# Fitting an antibody to single-stranded DNA-binding protein

This site on single-stranded DNA-binding protein mixes a polar loop, hydrophobic patches and charges of both signs. How can an antibody Fv cover it without burying polar groups unpaired? All structures and outcomes here are computational predictions, not assay results.

Target: MSLNSITLGGNIGNDMEVRYTQSGKAIGSFPLAVTNGYGDNKRTMWVTCLVFGERAEKLAPHIRKGGKIVVNGRLDVRQYDRNDGTKGTAVEVAVNEFEFMNVNQQGQQQKAPPPQQNNNGNNPPMDFDDDIPF

Starting Fv: VH: QVQLVQSGAEVKKPGSSVKVSCKASGGKSTRDVVHWVRQAPGQGLEWMGEILPIYGVIDYNQRFKGRVTITADESTSTAYMELSSLRSEDTAVYYCARSELFSTKPIKYIWGQGTLVTVSS VL: DIVMTQTPLSLSVTPGQPASISCRSSQSVVNLNGKNMLHWYLQKPGQSPQLLIYEASNRASGVPDRFSGSGSGTDFTLKISRVEAEDVGVYYCMQAFRGRWTFGQGTKLEIK

A model of the two together, with the target as the first chain:
């Protein structure tokens, strides 16, 4: 088994959604916005974070749009078929460990500043994770 | 179309270990969840644990914690369950069961044929 | 662990007559999405278990409509409207709440 470990910090793009495998295991997912670059060269990379098992159910109330989090886990990059027949790429992190950053437990959201120069910089792309089969 | 073929029956002494294999053949599934379940003679079914190979996620029944190790080899489409420190009470038929990770229409499990493990001195 | 209790543990049924099996869990098996994580299996003699009913009430592919499941939360029932000779075997309920399975003790169905 090869070494596979990634640590990413960023902004939570939507509340965690909890779904279940056929065997009944919970899988929580949320988009994480990771910003690279400075000034006019800022670019946002969107990553799907996956949390498995009971931990996903317990975390869901605390994973809220606008929150900040650092995750550590295993990276997986895969292709999938979109509804229009084109190929999409999913960048997934199977979360092992995490730390919240300056986020109130009651879901108090920080007011996001205006987005970067790119319209999709602060929000996931429209087709992000909505149609990806589990 | 997919078939699960398990390794053959084994006779083991107390204190030893057994490793049962479960190979998928004839299929094209790439994102499976594999479960292990055993059945002692004349008894019911007992879940031992599961593995989600693509994510490296493993969950064990606490009754077996420390004695059971579940692994998978993607290159051969084979899952393994190893039970150590065998006792006579571990005599059972051991089954593997596979399902697709992604939720689809009806729940569908494919079960292996079972592997009899006999623990006797 | 969630304990699953089946009643009765044995049934002897005349062909064409109905059968009913009860399954109770020690705690609710309803997940956050409102699904009852309760399944019914049949293990015919000499065979591996086969899925009959999933999520309390949905028939698995290929299962005849004489099989039905009902119930929610902690109390569940499997019914066979007209038992046939091919229905002989041991019936298990299984909970899959949070992906950790436990089975009932089993109900052996025999033909009179």
């Amino acid at each position: 088994m090869s070494l596979n470990s990634i640590t990413l910090g960023g902004n939570i793009g939507n509340d965690m959604e909890v779904r279940y495998t056929q065997s009944g295991k919970a899988i929580g997912s949320f988009p994480l916005a990771v910003t690279n670059g400075y000034g006019d060269n800022k670019r946002t990379m969107w990553v799907t974070c996956l949390v498995f098992g009971e931990r996903a159910e317990k975390l869901a109330p605390h994973i809220r749009k606008g929150g900040k989090i650092v995750v550590n886990g295993r990276l997986d990059v895969r292709q999938y078929d979109r509804n229009d027949g084109t190929k999409g790429t999913a960048v997934e992190v199977a979360v092992n460990e995490f730390e919240f950053m300056n986020v109130n437990q009651q879901g108090q959201q920080q007011k996001a500043p205006p987005p970067q120069q790119n319209n999709n910089g602060n929000n996931p792309p429209m087709d992000f994770d909505d149609d990806i089969p589990f | 179309q997919v078939q699960l073929v398990q390794s053959g029956a084994e006779v083991k002494k107390p204190g030893s270990s057994v490793k049962v294999s479960c190979k998928a053949s004839g299929g094209k599934s790439t994102r499976d969840v594999v479960h292990w379940v055993r059945q002692a003679p004349g008894q019911g079914l007992e879940w031992m644990g599961e593995i989600l190979p693509i994510y490296g996620v493993i969950d064990y029944n606490q009754r077996f914690k420390g004695r059971v190790t579940i692994t998978a080899d993607e290159s051969t489409s084979t899952a393994y369950m190893e039970l150590s420190s065998l006792r006579s009470e571990d005599t059972a038929v051991y089954y593997c069961a596979r399902s697709e990770l992604f939720s689809t229409k009806p729940i569908k499990y494919i079960w292996g044929q079972g592997t009899l493990v006999t623990v006797s001195s | 662990d969630i304990v699953m209790t089946q009643t009765p543990l044995s049934l002897s049924v005349t062909p064409g007559q109905p059968a009913s099996i009860s399954c109770r869990s020690s705690q609710s098996v309803v997940n956050l999405n409102g699904k009852n994580m309760l399944h019914w299996y049949l293990q015919k003699p000499g065979q591996s278990p086969q899925l009959l009913i999933y999520e309390a009430s949905n028939r698995a592919s290929g299962v005849p409509d004489r099989f039905s499941g009902s119930g929610s939360g902690t109390d569940f029932t499997l019914k066979i409207s007209r038992v046939e000779a091919e229905d002989v075997g041991v019936y298990y309920c299984m909970q899959a709440f949070r992906g950790r399975w436990t089975f009932g003790q089993g109900t052996k169905l025999e033909i009179k």

Numbering runs sequentially along each chain. Each mutant is built on the current lead and compared with it.

## 1. Heavy-chain Glu50Tyr

Problem: In CDR-H2, Glu50 hydrogen-bonds to target Ser23 and forms a salt bridge with target Lys25. Does Glu50Tyr hurt binding?

Solution: Yes, it hurts predicted binding. Tyrosine hydrogen-bonds to Lys25, but both Glu50's salt bridge and heavy-chain Asp59's disappear, as does the Ser23 bond. That lysine probably needs a negative partner.

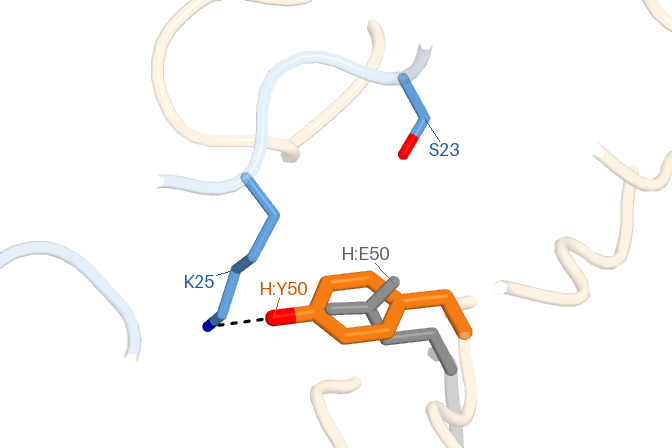
Heavy-chain Glu50Tyr, with the old side chain gray, the new orange, and target Ser23 and Lys25 blue. Throughout, dashed lines are the polar contacts of just the one model drawn; the discussion ignores those that don't recur across predictions.

## 2. Light-chain Asn33Gln

Problem: In CDR-L1, Asn33 hydrogen-bonds to target Val18's backbone and rests against target Tyr20. Is binding better after Asn33Gln, or not?

Solution: Not better; the prediction is about the same. The longer amide keeps Tyr20 but loses the hydrogen bond, which apparently contributes little.

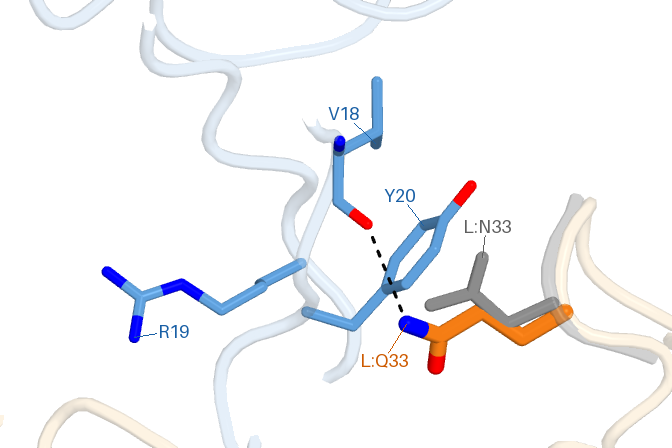
Light-chain Asn33Gln beside target Val18, Arg19 and Tyr20.

## 3. Heavy-chain Pro106Gly

Problem: Pro106, in CDR-H3, makes no lasting target contact. Where does Pro106Gly belong: stronger binder, weaker binder, or no change?

Solution: Stronger binder, as modelled, and it becomes the current lead. Glycine only grazes target Gln22, so contacts do not explain the gain; a freer backbone may help the loop settle.

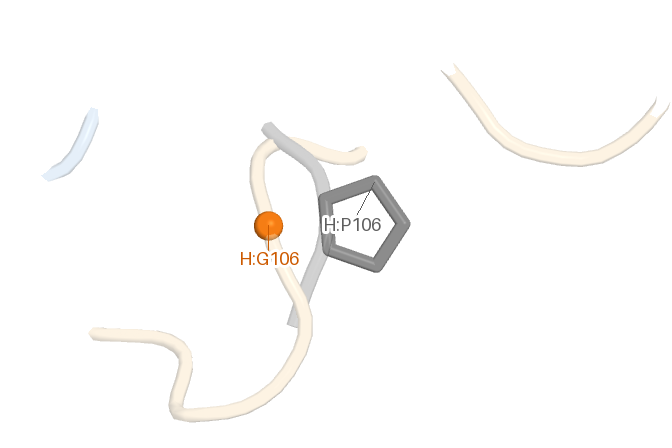
Heavy-chain Pro106Gly, with no target residue close enough to draw.

## 4. Heavy-chain Arg31Tyr/light-chain Gly99Pro

Problem: Arg31, in CDR-H1, pairs with target Glu92 and touches target Phe134 and like-charged Arg78. Gly99, in CDR-L3, hydrogen-bonds backbone to backbone with target Gly24. What would you expect from Arg31Tyr/Gly99Pro?

Solution: Expect weaker binding. Tyrosine hydrogen-bonds to Arg78 but forfeits the salt bridge, while proline, which has no backbone NH, loses the Gly24 bond. Either replacement could be responsible.

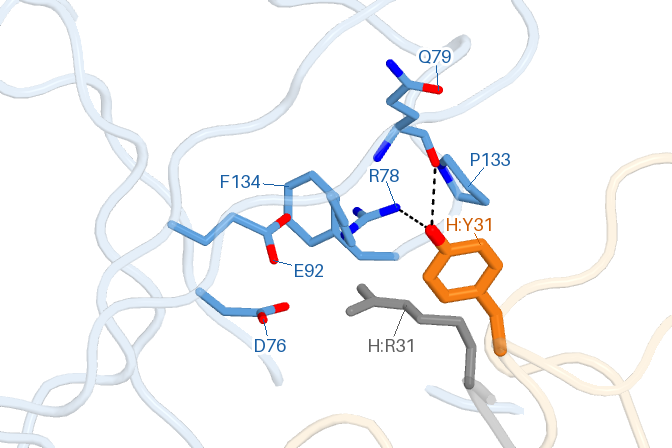
Heavy-chain Arg31Tyr near target Arg78, Glu92, Pro133 and Phe134.

## 5. Heavy-chain Leu52Ile/Tyr109Ile

Problem: Leu52, in CDR-H2, lies against target Lys25 and Phe52. Tyr109, in CDR-H3, hydrogen-bonds to target Gln22's backbone. Is Leu52Ile/Tyr109Ile expected to enhance or reduce affinity?

Solution: It is expected to enhance it, and both replacements carry forward. Ile52 touches Lys25, Ile109 has no steady partner, and heavy-chain Tyr55 gains a hydrogen bond to target Glu92. The interface may seat better, though neither replacement earns individual credit.

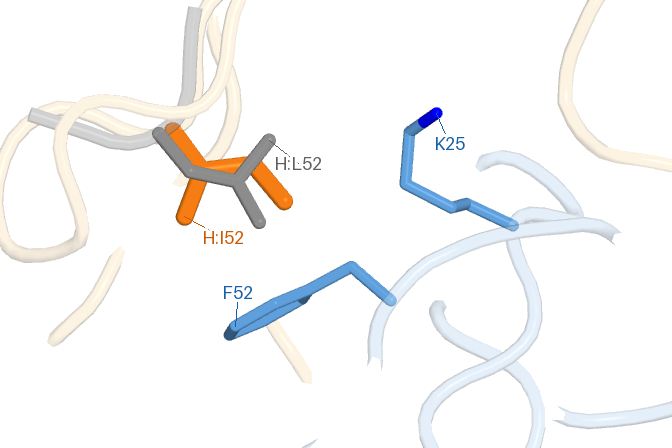
Heavy-chain Leu52Ile beside target Lys25 and Phe52.

## 6. Light-chain His39Thr

Problem: His39, in CDR-L1, has no persistent target contact. Is His39Thr likely to gain or lose affinity?

Solution: Likely neither; computed affinity holds. Threonine also stays clear of the target, which probably explains the indifference.

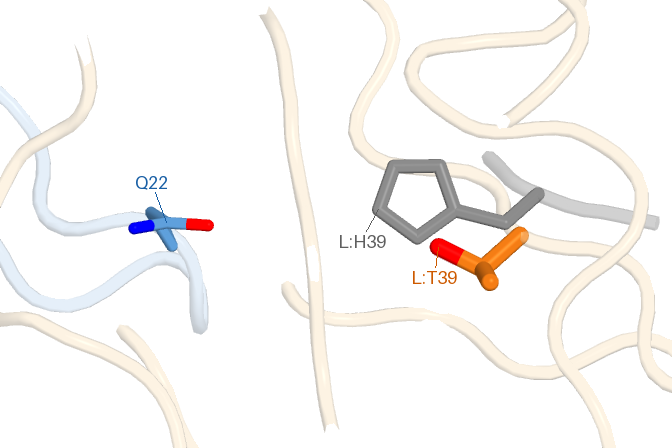
Light-chain His39Thr with target Gln22.

## 7. Heavy-chain Val33Ser

Problem: Val33, in CDR-H1, just brushes target Ser23. Does Val33Ser hurt binding?

Solution: No, it is predicted to help, and this becomes the current lead. Serine likewise brushes Ser23. Heavy-chain Ile54 and Tyr55 now reach target Asp76 and Ala94 respectively, while heavy-chain Leu101 leaves target Ile27. A smaller, polar residue may suit the target's polar loop better.

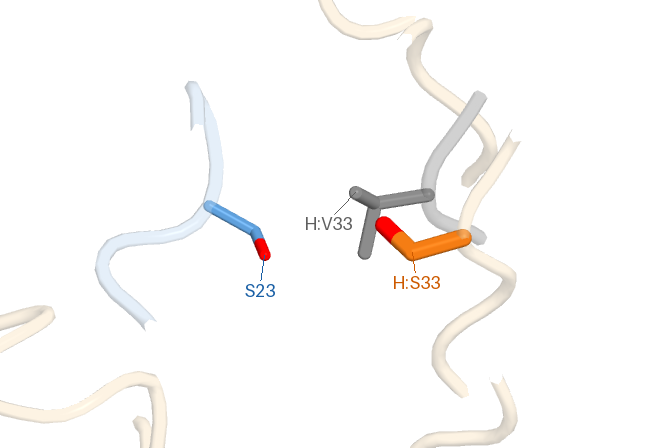
Heavy-chain Val33Ser beside target Ser23.

## 8. Heavy-chain Glu100Asp

Problem: Glu100, in CDR-H3, hydrogen-bonds through its backbone to target Gln22. Is binding better after Glu100Asp, or not?

Solution: Not better; modelled binding is essentially unchanged, probably because the backbone bond survives. Elsewhere, heavy-chain Ser33 gains a hydrogen bond to target Ser23, and heavy-chain Arg31 loses its bridge to target Glu92.

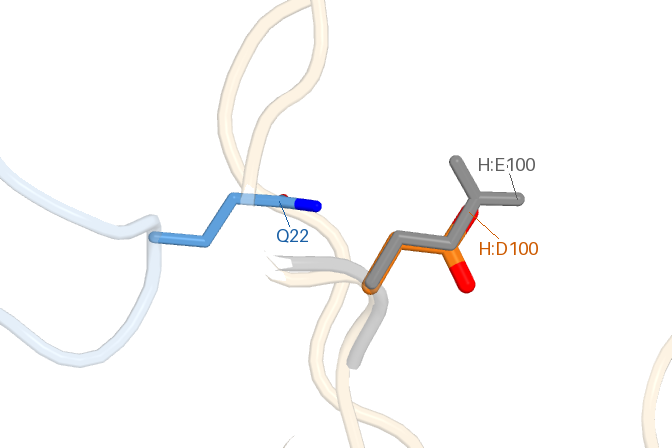
Heavy-chain Glu100Asp beside target Gln22.

## 9. Heavy-chain Glu50Val

Problem: Glu50 still bonds to target Ser23 and Lys25. Which bin takes Glu50Val: stronger, weaker, or no change?

Solution: Weaker, by prediction. Valine makes no stable contact, and heavy-chain Ile52 also leaves Lys25. With tyrosine and valine both worse, the carboxylate seems to be what matters.

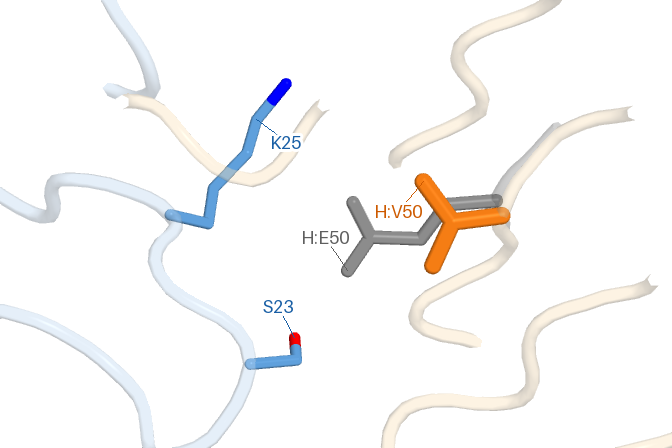
Heavy-chain Glu50Val with target Ser23 and Lys25.

## 10. Heavy-chain Glu100Gly

Problem: Glu100 holds target Gln22 through its own backbone. What would you expect if Glu100Gly removed the side chain?

Solution: Expect roughly unchanged binding. The bond persists, although heavy-chain Phe102 loses target Phe134. As aspartate suggests too, this position appears to work through its main chain.

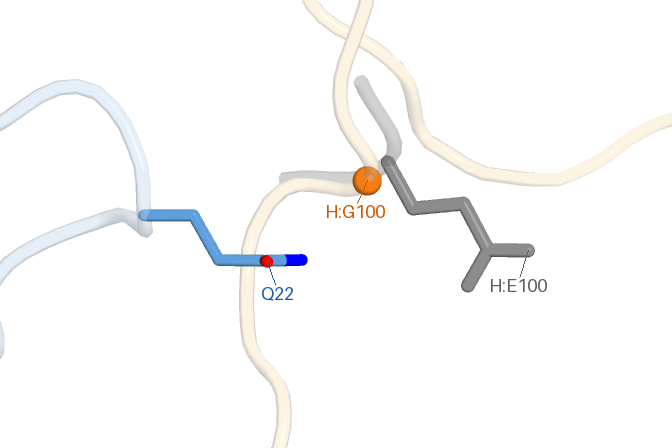
Heavy-chain Glu100Gly beside target Gln22.

## 11. Heavy-chain Ile54Gln/light-chain Ala96Tyr

Problem: Ile54, in CDR-H2, leans on target Asp76; Ala96, in CDR-L3, skims target Ser23 and Gly24. Is Ile54Gln/Ala96Tyr affinity-enhancing or affinity-reducing?

Solution: It is expected to be neither. Glutamine hydrogen-bonds to Asp76, and tyrosine presses against Ser23 and Gly24. The cost of stripping water from polar groups may offset these added contacts.

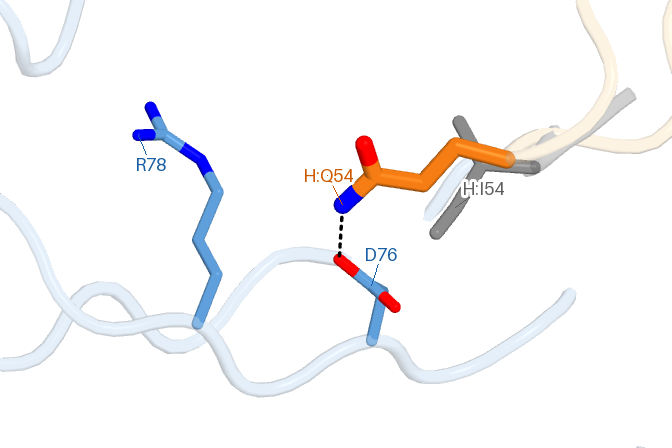
Heavy-chain Ile54Gln near target Asp76 and Arg78.

## 12. Heavy-chain Glu100Asp/Ile109Phe

Problem: In CDR-H3, Glu100's backbone bonds to target Gln22, which Ile109 scarcely reaches. Is Glu100Asp/Ile109Phe likely to gain or lose affinity?

Solution: Likely neither; predicted affinity holds. Aspartate keeps the bond, and phenylalanine covers target Gln22 and Ser23. Since Glu100Asp alone is neutral, the ring seems to add little.

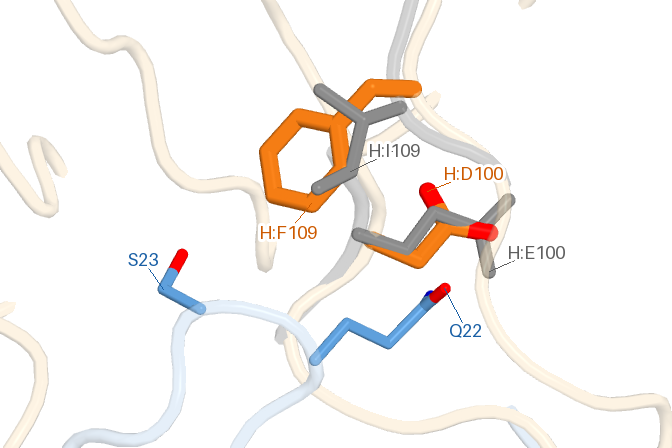
Heavy-chain Glu100Asp/Ile109Phe with target Gln22 and Ser23.

## 13. Heavy-chain Gly106Gln/light-chain Asn31Ala

Problem: Gly106 grazes target Gln22, while Asn31, in CDR-L1, contacts target Tyr20. Does Gly106Gln/Asn31Ala hurt binding?

Solution: No, computed binding is essentially unchanged. Both contacts persist. Unless the two effects cancel, mutant 3 may owe more to losing proline than to gaining glycine.

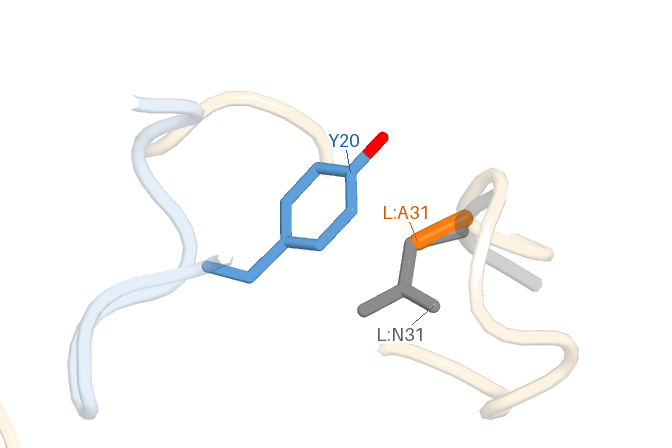
Light-chain Asn31Ala beside target Tyr20.

## 14. Heavy-chain Phe102Pro

Problem: Phe102, in CDR-H3, sits among target Arg19, Tyr20, Thr21, Ile27 and Phe134. Is binding better after Phe102Pro, or not?

Solution: It is not; predicted binding is worse. Proline retains only Phe134. It probably cannot fill the aromatic ring's space, and may also distort the loop.

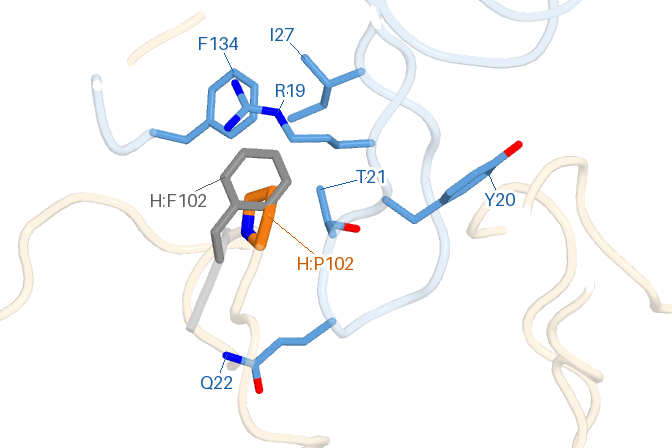
Heavy-chain Phe102Pro with target Arg19, Tyr20, Thr21, Ile27 and Phe134.

## 15. Light-chain Phe97Tyr

Problem: Phe97, in CDR-L3, makes glancing contact with target Gly24. How would you sort Phe97Tyr: stronger, weaker, or no change?

Solution: No change is predicted. Tyrosine only skirts target Gly24 and Glu57, so its hydroxyl apparently finds no useful partner.

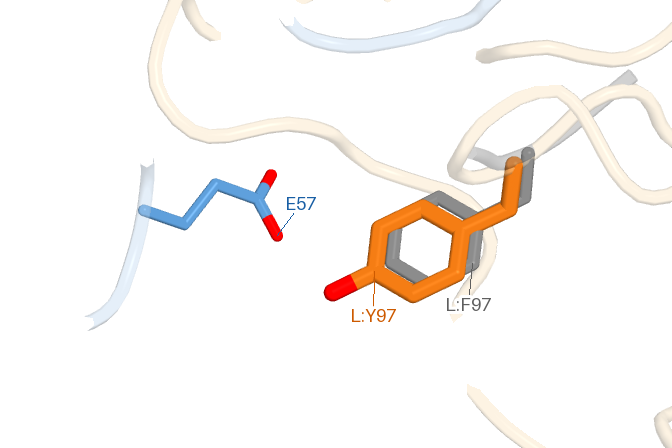
Light-chain Phe97Tyr near target Glu57.

## 16. Light-chain Asn33Gln

Problem: In the current lead, Asn33 still engages target Tyr20 and Val18's backbone. What would you expect from Asn33Gln on this background?

Solution: Expect roughly unchanged binding. Glutamine again keeps Tyr20 and drops the hydrogen bond, supporting the inference that this bond is dispensable.

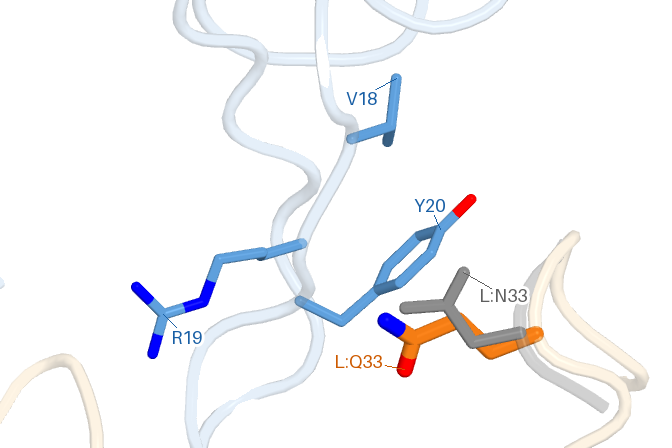
Light-chain Asn33Gln with target Val18, Arg19 and Tyr20.

## 17. Heavy-chain Tyr55His/Leu101Ile

Problem: Tyr55, in CDR-H2, covers target Leu50, Phe52 and Ala94 and hydrogen-bonds to target Glu92. Leu101, in CDR-H3, touches target Thr21 and shares a backbone bond with target Gln22. Is Tyr55His/Leu101Ile affinity-enhancing or affinity-reducing?

Solution: It is expected to be reducing. Isoleucine preserves both contacts, whereas histidine keeps only Phe52. The smaller, more polar ring is the likelier cause, though neither replacement is tried alone.

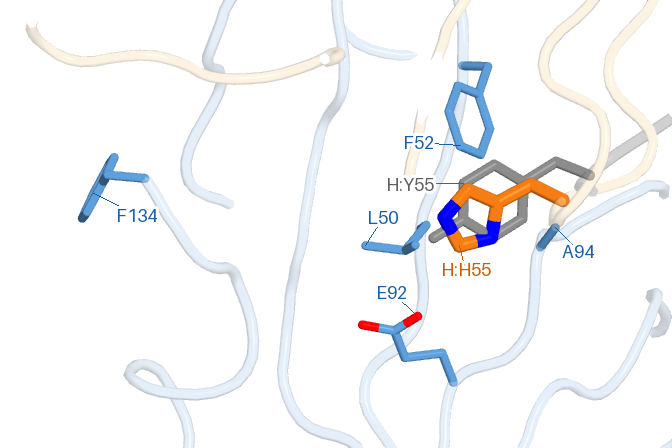
Heavy-chain Tyr55His with target Leu50, Phe52, Glu92 and Ala94.

## What this target wants

The best design is mutant 7, carrying heavy-chain Val33Ser/Leu52Ile/Pro106Gly/Tyr109Ile. It is predicted to bind far better than the start, with a confidently modelled interface.

Final Fv: VH: QVQLVQSGAEVKKPGSSVKVSCKASGGKSTRDSVHWVRQAPGQGLEWMGEIIPIYGVIDYNQRFKGRVTITADESTSTAYMELSSLRSEDTAVYYCARSELFSTKGIKIIWGQGTLVTVSS VL: DIVMTQTPLSLSVTPGQPASISCRSSQSVVNLNGKNMLHWYLQKPGQSPQLLIYEASNRASGVPDRFSGSGSGTDFTLKISRVEAEDVGVYYCMQAFRGRWTFGQGTKLEIK

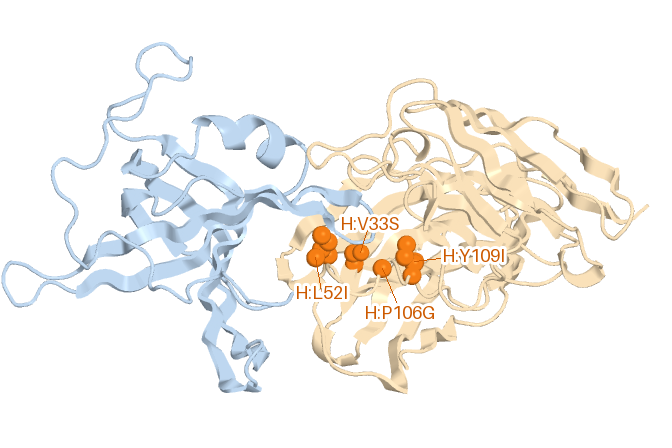
The final complex, with the target pale blue, the binder pale orange, and side chains that differ from the start as orange spheres.

The predictions favor heavy-chain Glu50 facing target Ser23 and Lys25, with heavy-chain Asp59 also pairing with that lysine. They favor large aromatics at two heavy-chain positions: Phe102 against target Arg19 to Thr21 and Ile27, and probably Tyr55 over target Leu50 and Phe52.

Around target Gln22 to Gly24, they favor a small polar residue at heavy-chain 33 and something more flexible than proline at heavy-chain 106. The isoleucines at heavy-chain 52 and 109 are supported only as a pair. Heavy-chain 100 tolerates shorter side chains, and extra aromatic bulk against this loop brings no evident gain.

The predictions argue against removing the acid at heavy-chain 50, shrinking the two aromatic anchors, or combining heavy-chain Arg31Tyr with light-chain Gly99Pro, which sacrifices both a salt bridge and a backbone hydrogen bond.